The target is a fungal AP complex mu/sigma subunit domain-containing protein, with this sequence: MISAFFIFNQKGEVLISRLYRTDLKRSIADVFRIQVISNSDVRSPIITLGSTSFFHVRVNNVYLMAVTKNNANAALVFEFIYKFMNIARSYFGKVDEESVRNNFVLIYELIDGKQPF

The starting design is a minibinder of 63 residues: DDELASIALIKILFIFLYVADNNPNDPKKREEARASASSIYEKAKPQMSPEFQRLAERIISDI

Backbone model:
């Protein structure tokens, strides 16, 4: 269901990049950075470009984004983001750029399903 | 659009949860965040799908 997961800092730099499917290009991160982070007037809760949807949540000074293809169930996508955030909070307290940078290995283990929820 | 409104509400609930988590020594801020989150959820609840309702309620319970 989730085709990719990203964490960006407030400048739009990629902190975490995980592509679960080979049919997505890494350059999709540039689309989100331009459309959401660089455009302060954006109020849409999601971005849809063709068959690709970008579900994003701001937490502190970072953005969490899940990318899906086709008609994904939005509630399930945000439930994935919530579960990630909840587990990350339990391991390192809060989710911000400093915490992400200090815990890359754990974060990749979580999003690869190598750590228990 | 009910789905877009539901997504916008969920994103607001994440903000309240995070405010509470960033102020662990301030029970007043946690109480205010929970009250605000509950208030906006109850207003939106009739327009939300059961899936979004369950998610919203889980988030609020963590505040």
């Amino acid at each position: 269901m989730i085709s990719a997961f990203f964490i960006f800092n407030q400048k739009g730099e990629v902190l975490i990049s995980r592509l679960y499917r080979t049919d997505l290009k890494r350059s999709i991160a540039d689309v989100f950075r331009i459309q959401v982070i660089s455009n302060s007037d954006v109020r849409s809760p999601i971005i849809t470009l063709g068959s690709t949807s970008f579900f994003h949540v701001r937490v502190n000074n970072v953005y969490l984004m899940a990318v899906t293809k086709n008609n994904a169930n939005a509630a399930l996508v945000f439930e994935f983001i919530y579960k990630f955030m909840n587990i990350a909070r339990s391991y390192f307290g809060k989710v911000d750029e400093e915490s992400v940078r200090n815990n890359f290995v754990l974060i990749y283990e979580l999003i690869d399903g190598k750590q228990p929820f | 659009d009910d789905e877009l409104a539901s997504i916008a509400l969920i994103k607001i609930l994440f903000i309240f949860l995070y405010v509470a988590d960033n102020n662990p020594n301030d029970p007043k801020k946690r109480e205010e965040a929970r009250a605000s989150a509950s208030s906006i959820y109850e207003k939106a609840k009739p327009q939300m799908s059961p899936e979004f309702q369950r998610l919203a309620e889980r988030i609020i319970s963590d505040i």

The site combines a helical face of the target, which carries A74, A75, F78, E79, Y82, M85, N86 and R89, with strand residues such as H56, V57 and V59 and the loop residues P45, I46, N60 and N73. Much of it is nonpolar, with polar and charged groups around it. The binder meets this surface with helices 1 and 3. All structures and binding effects described here come from computer prediction, not from experiment. Each mutant is made from and compared with the baseline, the best design so far, which at first is the starting design.

What does F16Y do in helix 1 of the binder? The mutant is predicted to bind about as well as the baseline. Neither phenylalanine nor tyrosine keeps a steady contact with the target here, so the added hydroxyl has no evident partner. Elsewhere, the hydrogen bond from binder E51 to target N73 disappears at no apparent cost. The baseline stays as it is.

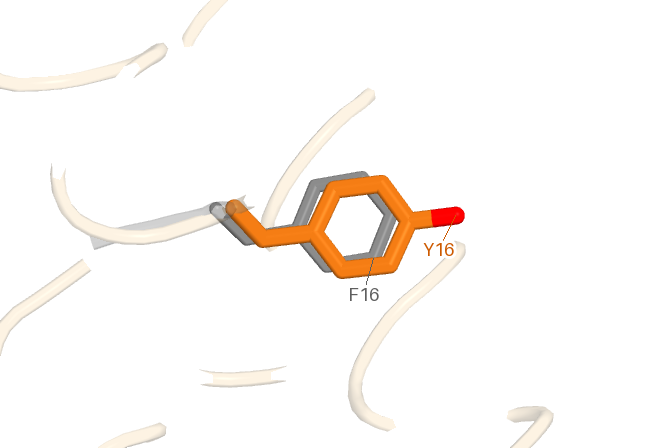
The binder's F16Y is shown with the old side chain gray and the new one orange; target residues, blue in close-ups, are too distant to be drawn here. Only one of the repeated predictions is pictured each time, with dashes for its possible hydrogen bonds; the text follows the consensus of the predictions, so the two can differ.

How does L55A+R58K, in helix 3, fare? It is predicted to bind worse and is dropped. In the baseline, binder L55 lies against target F78, E79 and Y82, while binder R58 forms a salt bridge with that same glutamate. The mutant cannot be placed on the target with confidence. Alanine removes most of leucine's nonpolar surface, and lysine keeps the charge but changes its reach and geometry, so either replacement could be responsible.

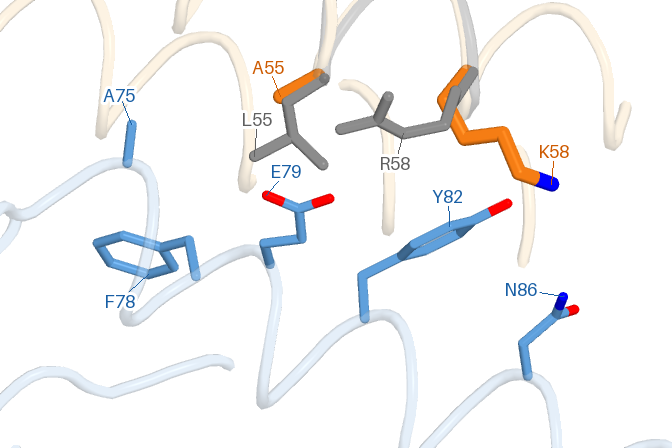
The binder's L55A+R58K is overlaid on the baseline pose beside target A75, F78, E79, Y82 and N86.

What follows from Y18A+F52Q, one replacement in each contacting helix? Predicted binding is worse, and neither is kept. Binder Y18 originally rests on target V59 and N60, and binder F52 covers target A74 and A75. With both rings gone, no reliable bound arrangement emerges. Lost nonpolar contact is a plausible cause, but the pair does not reveal which position matters.

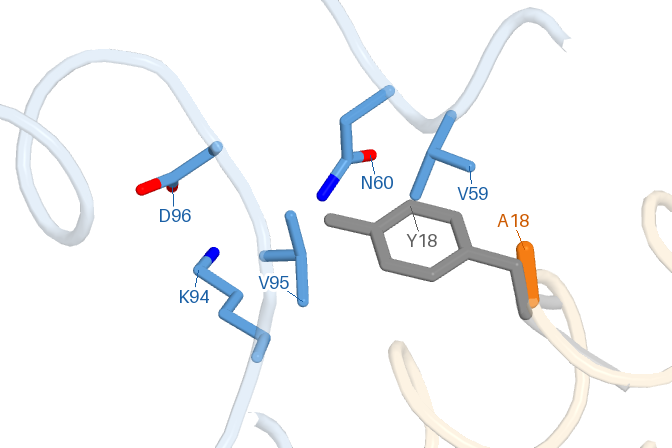
The binder's Y18A is overlaid on the baseline pose near target V59, N60, K94, V95 and D96.

Does E51Q, in helix 3, change anything? The mutant is expected to bind about the same. Glutamine is close to glutamate in size but uncharged, and it keeps the hydrogen bond to target N73 while adding contact with target A75 and L76. That bond apparently needs no negative charge. The extra contact brings no clear gain, and the starting design remains the baseline.

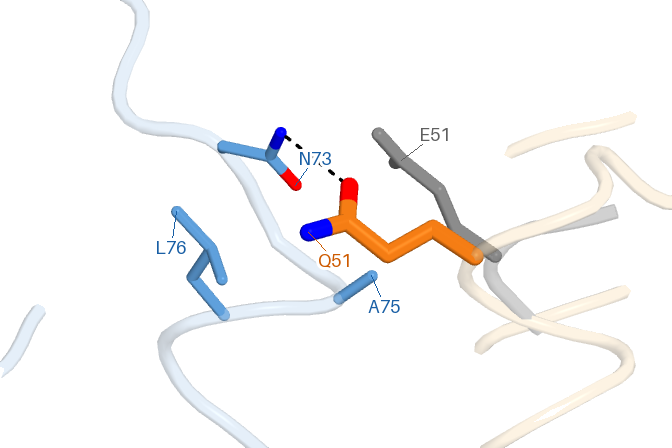
The binder's E51Q appears with target N73, A75 and L76.

What happens with I59Y, further along helix 3? This mutant is predicted to bind worse, so isoleucine stays. Binder I59 sits against the ring of target Y82, whereas the tyrosine version has no dependable placement. Two aromatic rings can pack well together, but this spot may lack room for a long, rigid side chain with a polar tip.

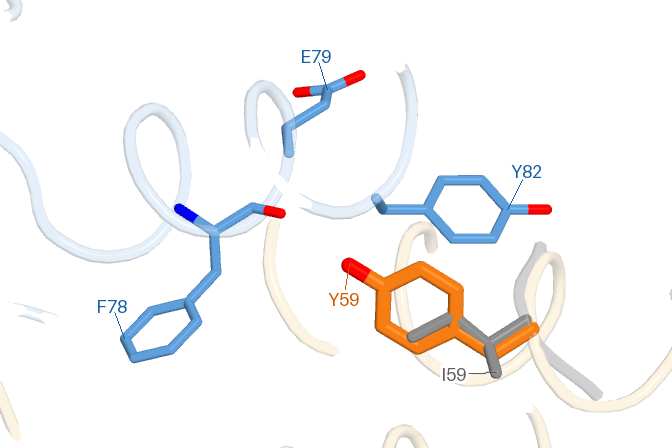
The binder's I59Y is overlaid on the baseline pose with target F78, E79 and Y82.

How does the design respond to N22S at the end of helix 1? Modelled binding is worse, and the baseline is unchanged. Binder N22 forms a hydrogen bond with target N60, and with serine the binder's position becomes uncertain. Serine can also form hydrogen bonds, but it is shorter and may not reach this target loop.

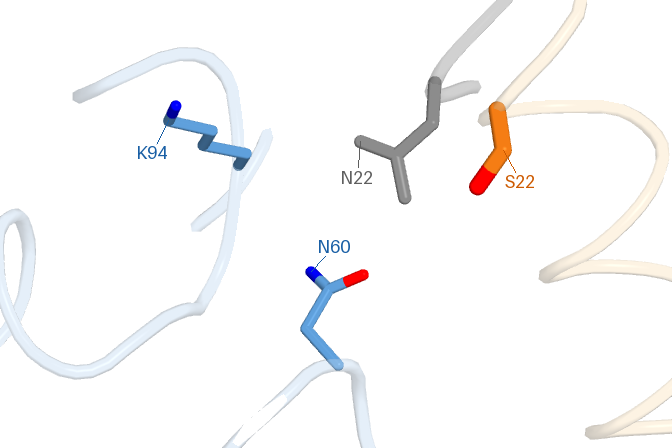
The binder's N22S appears with target N60 and K94.

What is the effect of Y18V+E51Q? The mutant is predicted to bind far better and becomes the baseline. Where the binder's tyrosine leans on target V59 and N60, valine only grazes those residues and target M85. Binder Q51 keeps the hydrogen bond to target N73 and touches target A75, and binder D21 now packs against its salt-bridge partner, target R89.

Because E51Q alone makes little difference, Y18V is the likelier source of the gain, although the two may cooperate. Lighter contact does not itself explain the result. Perhaps removing a bulky ring lets helix 1 settle more comfortably.

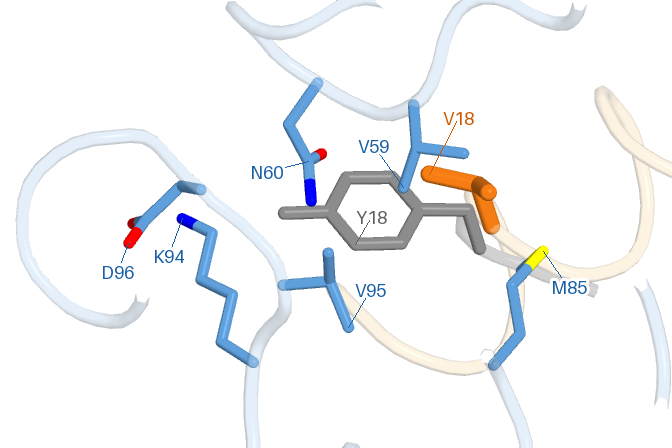
The binder's Y18V appears with target V59, N60, M85, K94, V95 and D96.

Where does I59K leave this baseline? The mutant is predicted to bind far worse and is set aside. The binder's isoleucine offers target Y82 a compact nonpolar surface, while the lysine version yields no trustworthy complex. A charged amine may be costly to bury beside that ring. Like tyrosine, lysine is both longer and more polar than the residue it replaces.

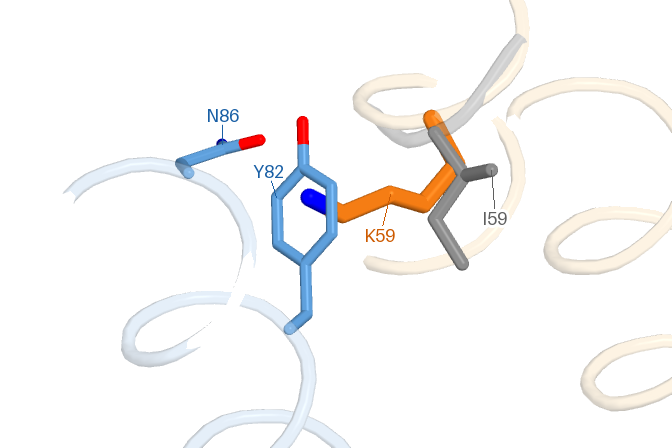
The binder's I59K is overlaid on the baseline pose near target Y82 and N86.

What about L55V in helix 3? Binding is predicted to be far worse, and leucine is retained. Binder L55 spans target F78, E79 and Y82, and the valine mutant finds no convincing position. Valine is also nonpolar, but it is shorter, branches nearer the backbone and is less favorable in a helix. Hydrophobic character alone seems insufficient here.

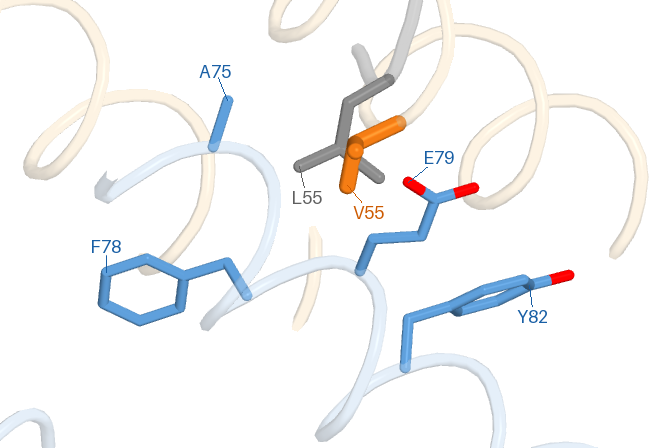
The binder's L55V appears with target A75, F78, E79 and Y82.

How does F52R, a turn earlier in that helix, turn out? It is predicted to bind far worse and is not kept. The ring of binder F52 covers target A74 and A75, whose methyl groups offer nothing to compensate a buried charge. With arginine, the bound arrangement is unresolved. This suggests a need for nonpolar cover, which would also fit the earlier result for Y18A+F52Q.

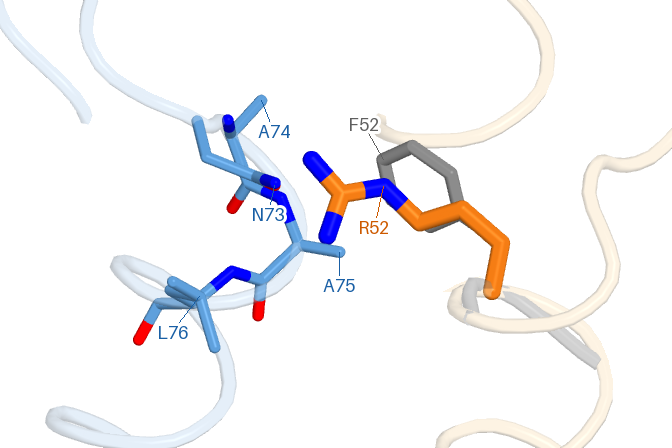
The binder's F52R is overlaid on the baseline pose with target N73, A74, A75 and L76.

What does E3S do near the start of helix 1? The mutant is expected to bind worse, so glutamate remains. Binder E3 rests against target A74, whereas serine makes no lasting contact with the target. Glutamate's methylene groups can provide packing even though its tip is charged, and serine is probably too short to do the same.

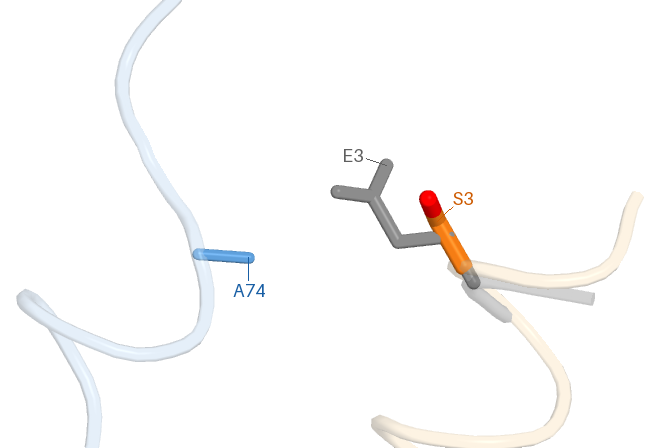
The binder's E3S appears with target A74.

How does L55R compare with the baseline? Its predicted binding is far worse, and it is discarded. Leucine's contacts with target F78, E79 and Y82 give way to a complex that cannot be modelled reliably. Arginine might in principle pair with target E79, but its length and charge probably suit the space by the two aromatic rings poorly.

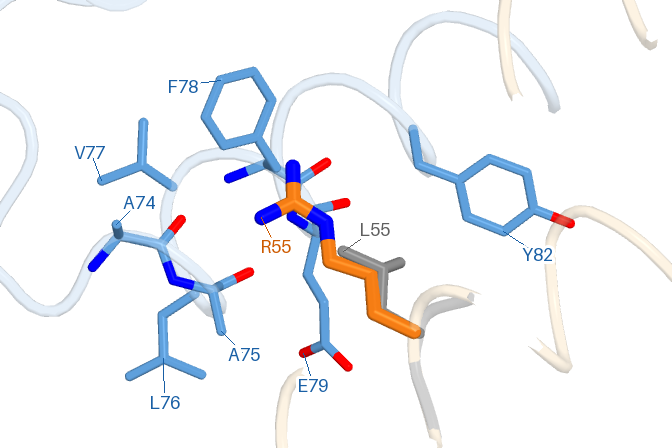
The binder's L55R is overlaid on the baseline pose among target residues including A75, F78, E79 and Y82.

What comes of D21P+N22F at the end of helix 1? This pair is predicted to bind far worse, and the baseline stands. Binder D21 packs and forms a salt bridge with target R89, and binder N22 hydrogen-bonds to target N60. The mutant has no well-defined position on the target. Proline removes the charge and may distort the helix, while phenylalanine cannot replace the amide's hydrogen bond. Their separate effects are unknown.

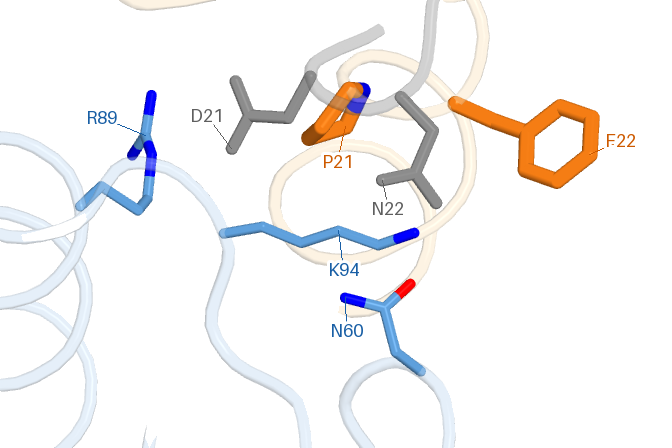
The binder's D21P+N22F is overlaid on the baseline pose near target N60, R89 and K94.

What happens when D21R reverses a charge in helix 1? The mutant is predicted to bind better and takes over as the baseline. The salt bridge with target R89 is lost, but binder R21 still packs against that residue and gains a hydrogen bond to target N86. Binder F14 also picks up contact with target F78. Two positive charges now lie close together, so the new contacts presumably outweigh any repulsion, which surrounding water may soften.

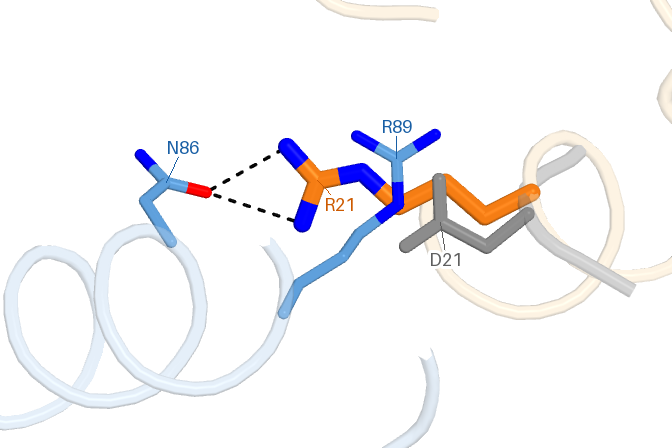
The binder's D21R appears with target N86 and R89.

How does I59V fare in helix 3? Predicted binding is better, and the replacement is carried forward. The binder's valine lies against target Y82 just as isoleucine does, so the contacts do not explain the gain. Taken with the tyrosine and lysine mutants, the result suggests that a compact nonpolar side chain fits this position best.

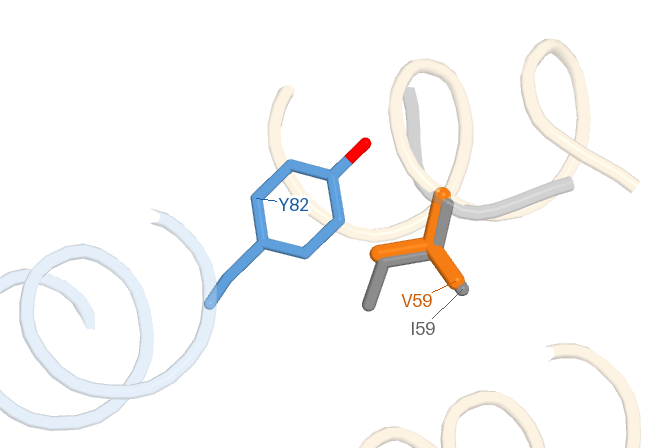
The binder's I59V appears with target Y82.

Does L9A, in helix 1, make a difference? The mutant is predicted to bind better and becomes the baseline. Neither leucine nor alanine has a persistent target contact here, leaving no direct explanation at the interface. Alanine favors helices and could alter the binder's internal packing, but that is conjecture.

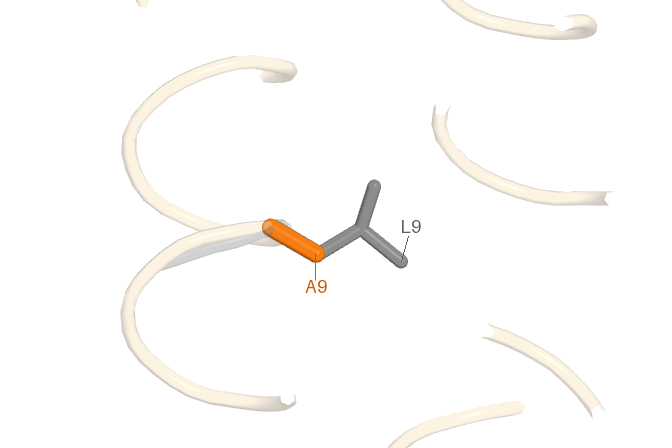
The binder's L9A is shown with no target residue near enough to be drawn.

What is the result of I10R, at the next position? It is predicted to bind far worse, so isoleucine is kept. Binder I10 presses against target F78, and the arginine mutant cannot be positioned with any assurance. Binder I7, K11, F14 and L55 also surround that ring, so arginine probably brings excess length and an unpaired charge into a closely packed region.

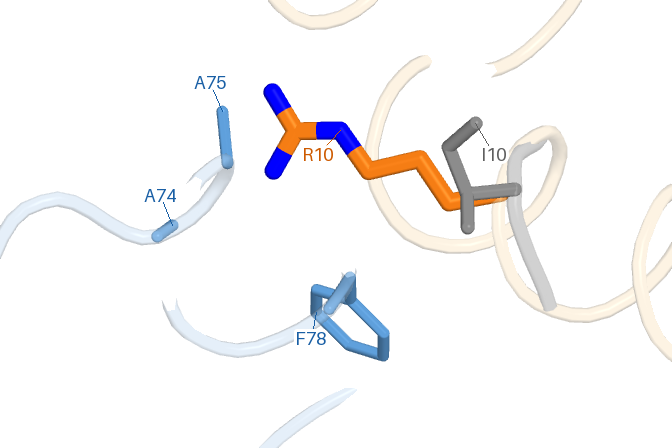
The binder's I10R is overlaid on the baseline pose with target A74, A75 and F78.

What does L55W do in helix 3? The mutant is expected to bind far worse and is not adopted. Leucine fits against target F78, E79 and Y82, while tryptophan gives no credible bound structure, probably because its double ring is too large. With smaller, charged and larger replacements all faring poorly, this position appears to depend on leucine's particular shape.

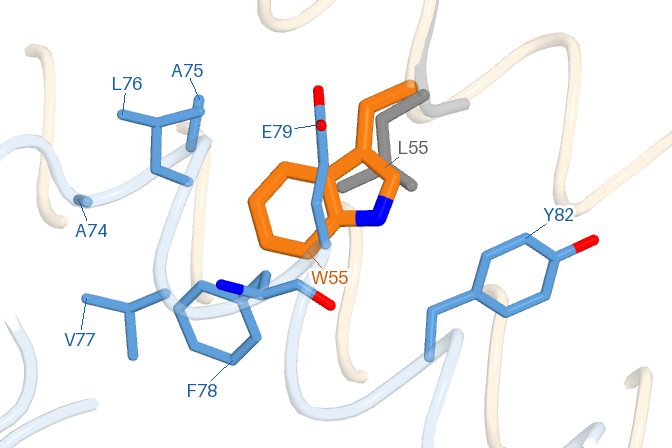
The binder's L55W is overlaid on the baseline pose among target residues including A75, F78, E79 and Y82.

The best design overall carries L9A+Y18V+D21R+E51Q+I59V. It is predicted to bind far better than the starting design, and its interface is modelled with confidence. Its sequence is: DDELASIAAIKILFIFLVVARNNPNDPKKREEARASASSIYEKAKPQMSPQFQRLAERVISDI

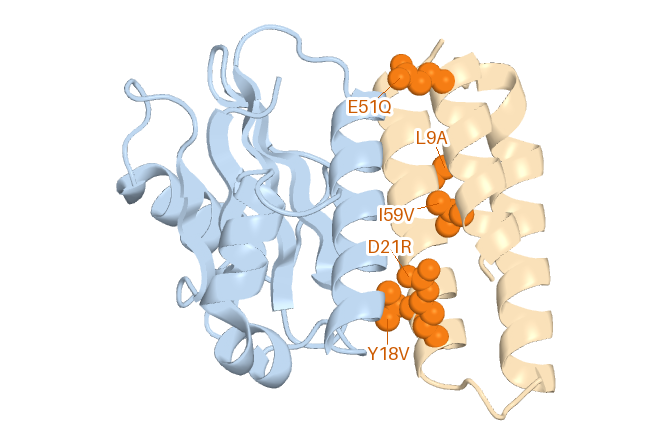
The whole final complex is shown with the target pale blue, the binder pale orange and the side chains that differ from the start as orange spheres.

For this target, the predictions favor closely fitted nonpolar side chains over its A74, A75, F78 and Y82. On the binder, that means isoleucine at 10, phenylalanine at 52, leucine at 55 and a compact valine at 59. Binder I7 and F14 extend this packing, K11 hydrogen-bonds to target P45 and H56, and binder D62 does so to target Y82, although no mutant tests these residues. The salt bridge from binder R58 to target E79 also persists, but is never tested alone.

Around that center, the predictions favor polar side chains with enough reach: binder E3 against target A74, binder N22 to target N60, and binder R21 to target N86, even at the expense of a salt bridge. Binder position 51 accepts glutamate or glutamine beside target N73. Smaller residues appear preferable at binder positions 9 and 18, though valine at 18 is seen only together with Q51. The changes the models disfavor are positive charges at binder positions 10, 52, 55 and 59, large rings at 55 and 59, shortened side chains at 3, 22 and 55, and the combination of proline at 21 with phenylalanine at 22.